Target, the bacterial tRNA threonylcarbamoyladenosine biosynthesis protein TsaE: MFSTVTQNPEATKQVGKNLGQNLSPGSIVALTGELGSGKTTLVQGIGQGLRIESLIKSPSFVIINEYDGPLPLYHFDLYRLNNAEEILCLGYEEYFYEKRGVVVIEWAKKIKDFLPKEYLEINLKIVDLSKRKISGQAHGVRYREVFEEMGRLFCSC

Starting design, a 91-residue minibinder: MNFEEIKRFLRQFANSGGEDITIRRLADVPIKAKNEEEARKALEKMLEKIEKELAKVMEDLPGYEIEFTLQVVKDSKGNYKLVLSIRLKKK

Backbone model:
Amino acid sequence: MFSTVTQNPEATKQVGKNLGQNLSPGSIVALTGELGSGKTTLVQGIGQGLRIESLIKSPSFVIINEYDGPLPLYHFDLYRLNNAEEILCLGYEEYFYEKRGVVVIEWAKKIKDFLPKEYLEINLKIVDLSKRKISGQAHGVRYREVFEEMGRLFCSC
Amino acid sequence: MNFEEIKRFLRQFANSGGEDITIRRLADVPIKAKNEEEARKALEKMLEKIEKELAKVMEDLPGYEIEFTLQVVKDSKGNYKLVLSIRLKKK
């Protein structure tokens, strides 16, 4: 398990950048946390780590954004998903299993039963106005090295 | 949903130097789409509207190409939905 407290949005983005630098084709990152906890800020950082030069936003009307780059980013924002089965209509399996890029999912609990056995879970909690607690848990062995590298960079012992 | 929000987003992406993005969303088919034929009629109406709205974006962004697809899908409860994908790509 990985855990750190960030002091401001730029620190949250830096955590995302370091995470993105350690991801590979077919990586799946599931984000959880309440509205305003910094999930999209973290995704912006992940995009920087993947060398995505495009503006990353999560407008409420879009469910999937595909950002091109050296390692493409498939950003899911499930906030407005009415039920988990709607993800089937969107063809999510192509993104999860063809190993072309990195999948990052905001509000991932909405499709918990559709998540693969192996994924990286990241929870964000609001500590105060500017501070966020970022906690990571690896599901399966695939993300062990990512988890160890993040622990070295952001020790919270 | 509101095409003005979609157009604003695409313009913002292009103006920020973005080169290639695809967005996907769901839309409900009208209440009277009880079968595939009615769903296809809803598709045709939506295609015409999308083409008109995206033409306005294309006029503002001559260095970009816009492609879209609109698919009719049936969910697990038997309801028809429209899936819209829009790709904006720098020439």

In the starting complex, the binder's first strand paired with a target strand, with backbone hydrogen bonds from binder Thr22 to target Glu66 and from binder Arg24 to target Ile63 and Ile64. The binder's first helix lay along the target loop running from Ser54 to Val62, while binder Leu26, Val73 and Lys81 faced the helical target residues Glu86, Cys89 and Leu90. All structures and mutational effects described here were computed, not measured. Each variant was built on and compared with the template, the best design at that point.

Variant 1, carrying Phe13Leu, Ile23Asp and Lys81Glu, was predicted to bind much more weakly than the starting design. In the template, binder Phe13 rested against target Ser54 and Tyr67, Ile23 met target Val62, and Lys81 formed a salt bridge with target Glu86. The variant could not be placed reliably. One carboxylate beside a valine and another facing a glutamate were plausible liabilities, although their effects were not separated.

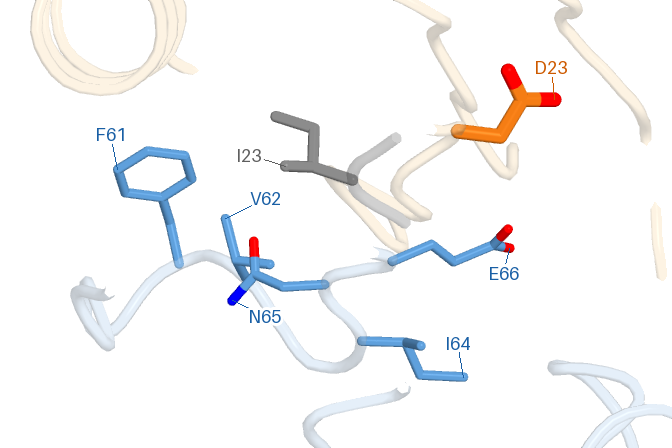
Ile23Asp overlaid on the template pose, with the old side chain in gray, the new one in orange and target residues, including Val62, Ile64 and Asn65, in blue. In every panel, a dashed line is a polar contact in that particular model; the discussion ignores those that don't recur across predictions.

With Glu5Ile, Asp20Phe and Ser76Ala in variant 2, predicted affinity fell sharply. Binder Glu5 had contacted target Phe61, Asp20 had sat close to target Asp68, and Ser76 had grazed target Glu85. All three mutations replaced polar groups with nonpolar ones, but without a dependable model of the complex the cause remained unclear.

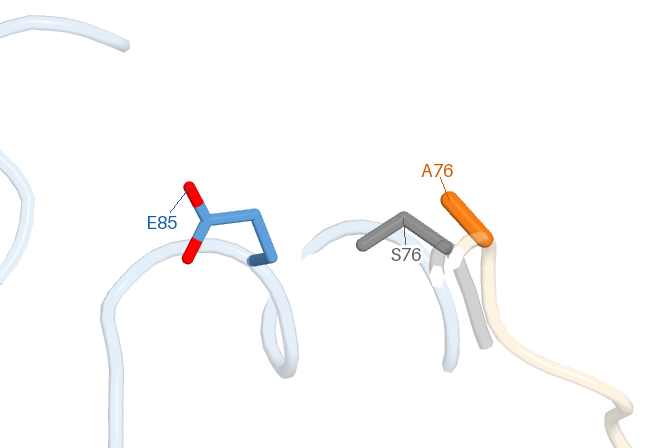
Ser76Ala overlaid on the template pose near target Glu85.

Variant 3 combined Phe9Asp, Thr22Arg and Arg24Glu, and the modelled interaction became much weaker. Binder Phe9 had packed against target Pro59 and Phe61. Besides pairing the strands alongside Thr22, binder Arg24 had contacted target Ile64, Leu90 and Tyr95 and hydrogen-bonded to the Leu90 backbone. No reliable binding mode emerged, possibly because aspartate suited a nonpolar patch poorly and glutamate could not replace arginine as a hydrogen-bond donor.

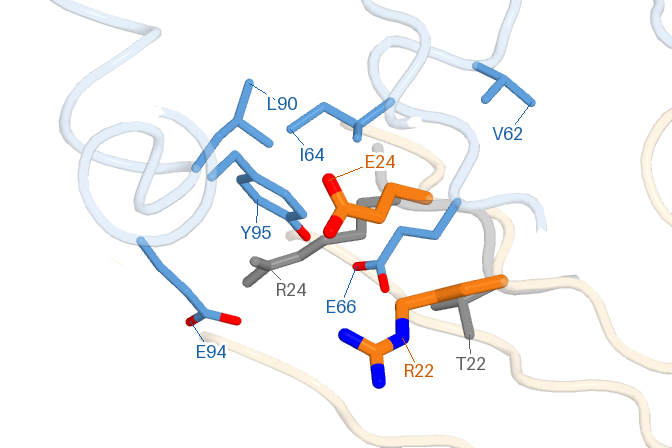
Arg24Glu and Thr22Arg overlaid on the template pose, with target Ile64, Glu66, Leu90 and Tyr95.

Glu5Arg, Ile6Leu and Arg24Lys decreased predicted affinity in variant 4. Binder Glu5 and Ile6 had both lain against target Phe61, and the variant's placement was uncertain. Lysine preserved the charge at binder position 24 but lacked arginine's broad hydrogen-bonding group, a possible cost that could not be distinguished from those of the helix mutations.

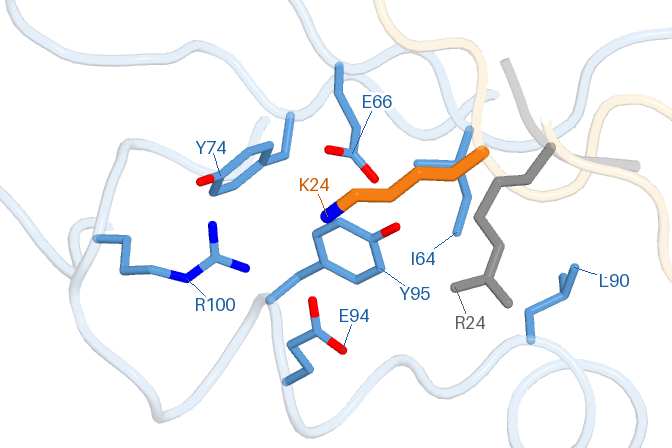
Arg24Lys overlaid on the template pose among target Ile64, Glu66, Leu90 and Tyr95.

In variant 5, Met1Lys, Phe9Leu and Arg24His weakened the modelled interaction. Binder Met1 had made no consistent contact, so the shorter side chains at positions 9 and 24 were the likelier causes. The complex was too uncertain to show which contacts survived.

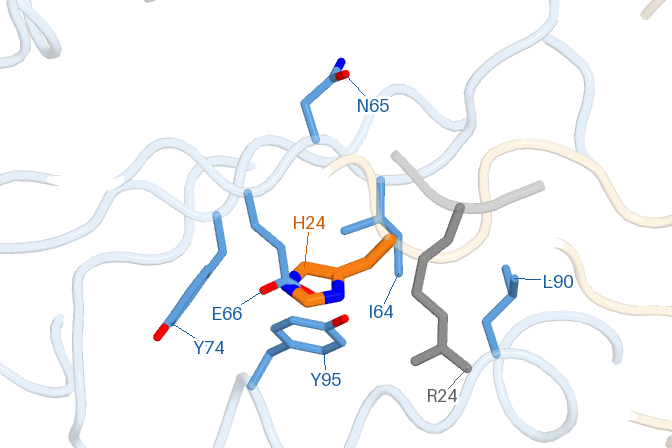
Arg24His overlaid on the template pose, with target Ile64, Glu66, Leu90 and Tyr95.

Variant 6 carried Asp20His alone, and predicted affinity rose sharply. The aspartate, on the binder's first strand, had placed a negative charge beside target Asp68. Histidine kept the packing contact and added a hydrogen bond to that residue, so the gain probably reflected the exchange of repulsion for a favorable polar interaction. Phenylalanine had also removed the charge in variant 2, but it could not form this bond and came with other mutations. Variant 6 became the template.

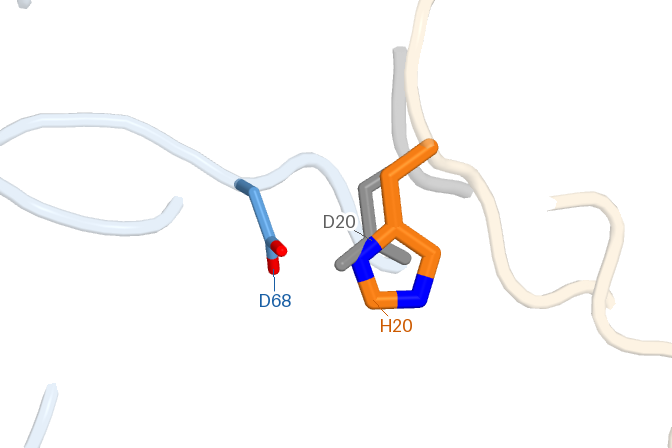
Asp20His beside target Asp68.

For variant 7, with Thr22Val, Ile23Val and Asn79Arg, predicted affinity decreased greatly. Binder position 22 lost its backbone hydrogen bond to target Glu66 and only brushed target Cys89, while position 23 lost its contact with target Val62. Binder Leu26 also left target Leu90, and position 79 had no lasting contact before or after. The adjacent valines may have disturbed the strand pairing, though neither was tested alone.

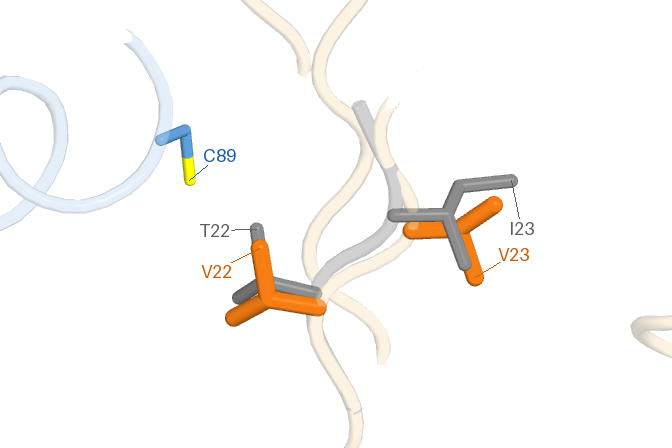
Thr22Val and Ile23Val with target Cys89, the template binder overlaid on the variant's pose.

Arg25Ser, Val73Gly and Ser76Arg made the modelled interaction stronger in variant 8. Binder Ser25 hydrogen-bonded to the backbone of target Phe61, a residue against which the arginine had only packed. Binder Arg76 reached target Glu85 and Leu88, whereas Gly73 kept little of the valine's contact with target Cys89. Elsewhere, binder Asn2 replaced Ile6 and Phe9 against target Phe61, and binder Lys81 gained packing against target Glu86. The new hydrogen bond and the longer side chain at position 76 could each have helped. All three mutations were carried forward.

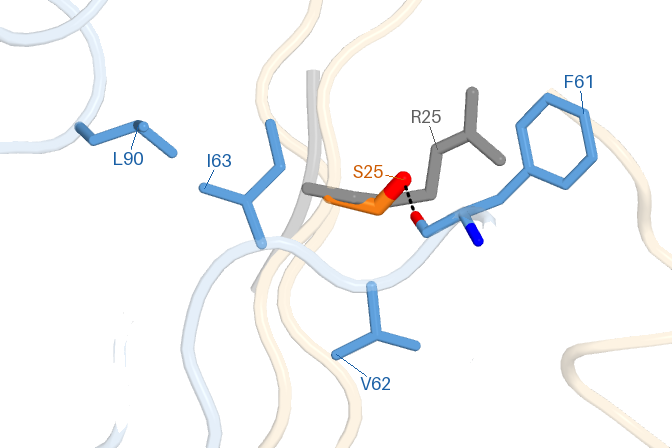
Arg25Ser with target Phe61, Val62, Ile63 and Leu90.

Variant 9, the single mutation Ile21Pro, was predicted to bind more weakly. Proline kept the contact with target Tyr67 and added one with target Asn65, but the binder shifted. Its Phe9 moved from target Lys57 and Pro59 to Phe61 and Val62, and its Met1 replaced Asn2 against target Phe61. The constrained proline backbone probably fitted poorly in the pairing strand.

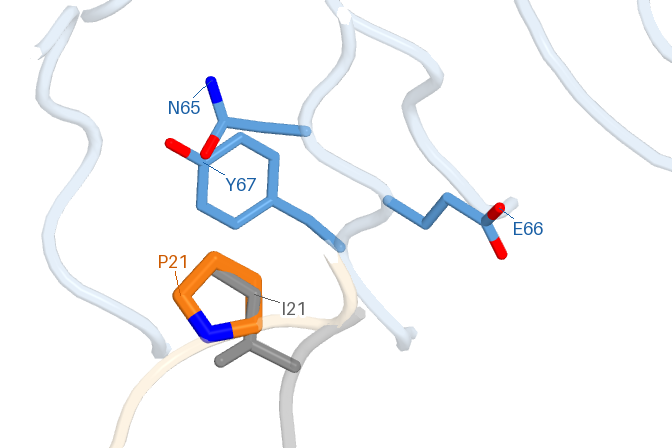
Ile21Pro alongside target Asn65, Glu66 and Tyr67.

When Phe9Gln, Thr22Val and Asp75Ala were combined in variant 10, predicted affinity fell. Binder Gln9 lay against target Val62 instead of Lys57 and Pro59, and binder Gln12 lost its hydrogen bond to target Lys57. Binder Val22 retained the backbone bond to target Glu66, and position 75 stayed in marginal contact. The clearest losses were thus at the target loop, suggesting a role for the missing aromatic ring.

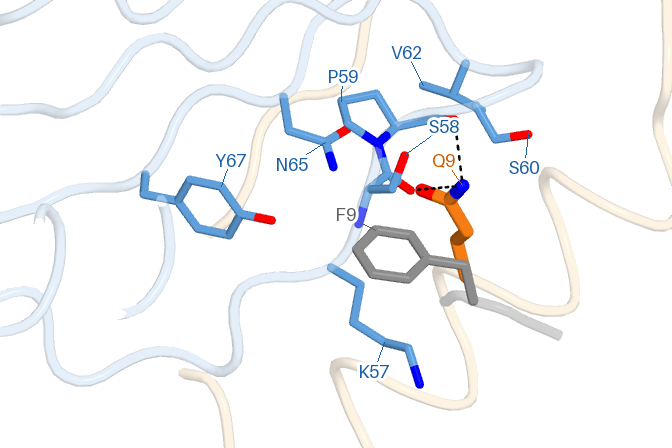
Phe9Gln with target Lys57, Pro59 and Val62.

Variant 11 contained Phe9Gln, Thr22Val and Lys49Ser, and its modelled interaction was much weaker. Binder Gln9 only skimmed the target loop and Asn65. Binder Val22 again preserved strand pairing, and position 49, in the second helix, made no stable contact with either side chain. Lost packing at position 9 was a likely contributor, but the contacts did not clearly explain why the decline exceeded that of variant 10.

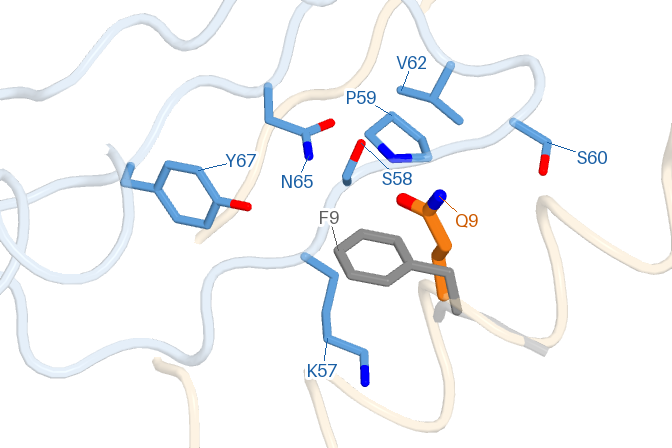
Phe9Gln near target Ser58, Pro59, Ser60, Val62 and Asn65.

With Arg24Gln, Arg76Tyr and Lys81Pro, variant 12 was predicted to bind much more weakly. Binder Gln24 kept the strand pairing and a hydrogen bond to target Tyr95, but lost the template's salt bridge to target Glu66 and hydrogen bond to the Leu90 backbone. Binder Tyr76 contacted target Glu85 but no longer Leu88, and Pro81 lost the salt bridge to target Glu86. Removing three positive charges opposite an acidic surface probably mattered, and proline may also have strained the binder's third strand.

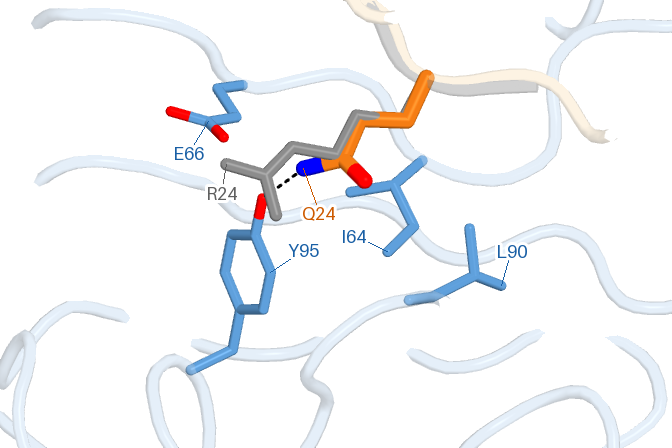
Arg24Gln among target Ile64, Glu66, Leu90 and Tyr95.

Variant 13 introduced Glu5Pro, Gln12Glu and Asp75Ile, and predicted affinity increased. Binder Pro5 exchanged a hydrogen bond to target Ser60 for packing against Ser60 and Phe61, while binder Glu12 turned a hydrogen bond to target Lys57 into a salt bridge. Where the aspartate had made only glancing contacts, binder Ile75 settled against target Glu85, Glu86 and Cys89, and neighboring Arg76 gained a salt bridge to target Glu85. Better charge matching and added packing were both plausible causes, and the three mutations entered the template together.

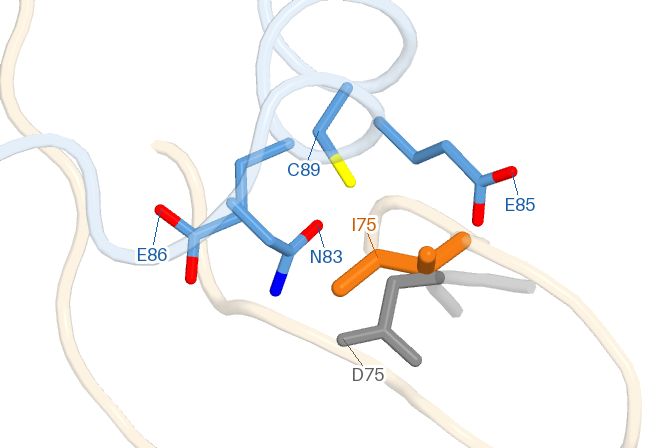
Asp75Ile with target Asn83, Glu85, Glu86 and Cys89.

Arg11Lys, in variant 14, left predicted affinity essentially unchanged. Neither side chain at this position in the binder's first helix engaged the target consistently, and the charge was conserved. The mutation was not retained.

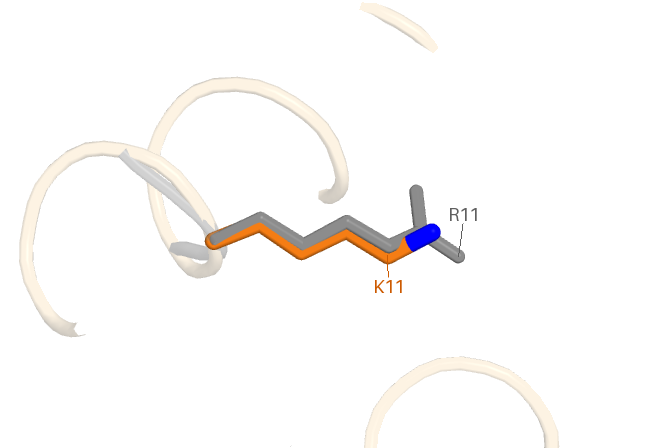
Arg11Lys, with no target residue near enough to be drawn.

Variant 15, bearing only Asn79Arg, was predicted to bind about as tightly as the template. The asparagine, on the binder's third strand, had no regular partner, and arginine only just reached target Asn83. This made the mutation an unlikely cause of the decline in variant 7, although the templates differed. Asn79 was kept.

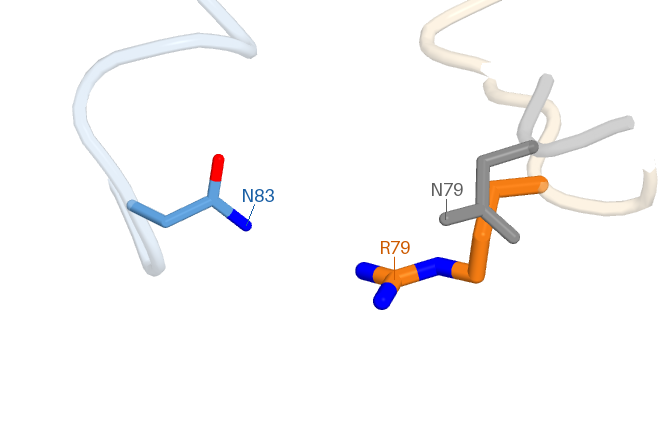
Asn79Arg near target Asn83.

Phe9Gln, Thr22Val and Asn79Arg together weakened the modelled interaction in variant 16. Binder Gln9 hydrogen-bonded to target Asn65 but gave up the packing against Lys57 and Pro59. Binder Asn2 and Pro5 also lost contact with target Phe61 and Ser60, respectively. Binder Val22 maintained strand pairing and Arg79 merely grazed target Asn83, again pointing to position 9.

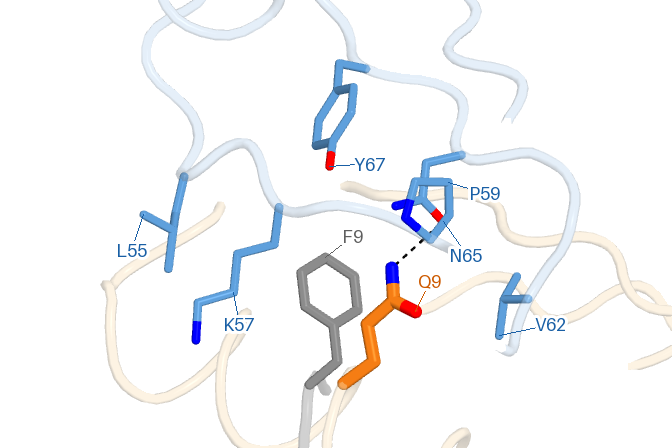
Phe9Gln with target Leu55, Lys57, Pro59 and Asn65.

In variant 17, Phe9Gln was made alone, and predicted affinity fell steeply. Glutamine contacted target Val62 and hydrogen-bonded to Asn65 instead of covering Lys57 and Pro59. Despite some new packing elsewhere, binder Asn2, Pro5 and Phe13 lost their respective contacts with target Phe61, Ser60 and Tyr67, suggesting that the ring helped seat the whole helix. This mutation could therefore account for the declines in variants 10, 11 and 16, though the contacts did not explain why two of those were milder.

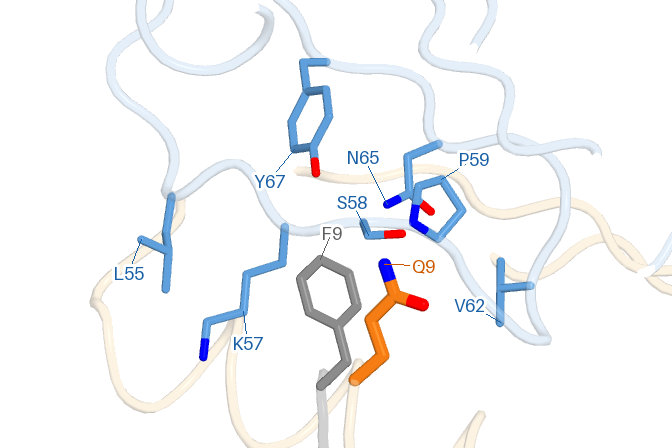
Phe9Gln with target Lys57, Pro59, Val62, Asn65 and Tyr67.

The best design overall was variant 13, which carried Glu5Pro, Gln12Glu, Asp20His, Arg25Ser, Val73Gly, Asp75Ile and Ser76Arg. Its interface was modelled with confidence, and it was predicted to bind much more tightly than the starting design.

Final sequence: MNFEPIKRFLREFANSGGEHITIRSLADVPIKAKNEEEARKALEKMLEKIEKELAKVMEDLPGYEIEFTLQVGKIRKGNYKLVLSIRLKKK

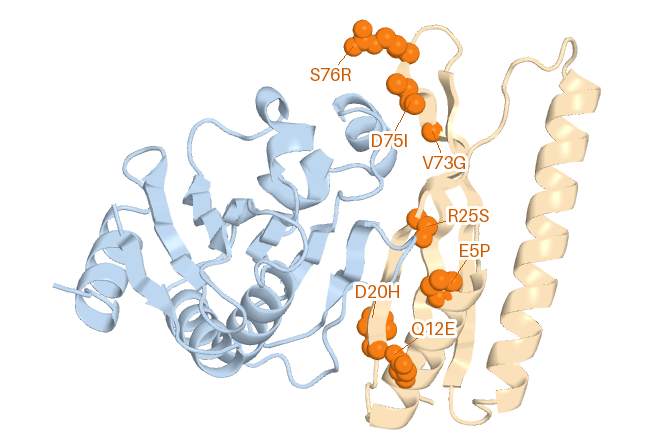
The final complex, with the target in pale blue, the binder in pale orange and side chains that differ from the starting design as orange spheres.

Taken together, the predictions favored a binder strand paired with target Ile63, Ile64 and Glu66 through positions 22 and 24, supported by nonpolar Ile21, Ile23 and Leu26. The clearest side-chain preferences, each shown by a single mutation, were histidine over aspartate at binder position 20, opposite target Asp68, and phenylalanine over glutamine at position 9, against target Lys57 and Pro59. Arginine appeared best suited to position 24, where it linked target Glu66, Leu90 and Tyr95, although it was never replaced alone.

Evidence from combined mutations also favored complementary charges, with binder Glu12 facing target Lys57, and binder Arg76 and Lys81 facing target Glu85 and Glu86. It likewise supported nonpolar side chains at binder positions 5 and 75 and a small hydrogen-bonding one at position 25. The predictions argued against proline at position 21 and, less directly, against acidic residues at positions 9, 23, 24 and 81 or changes that disrupted the strand pairing.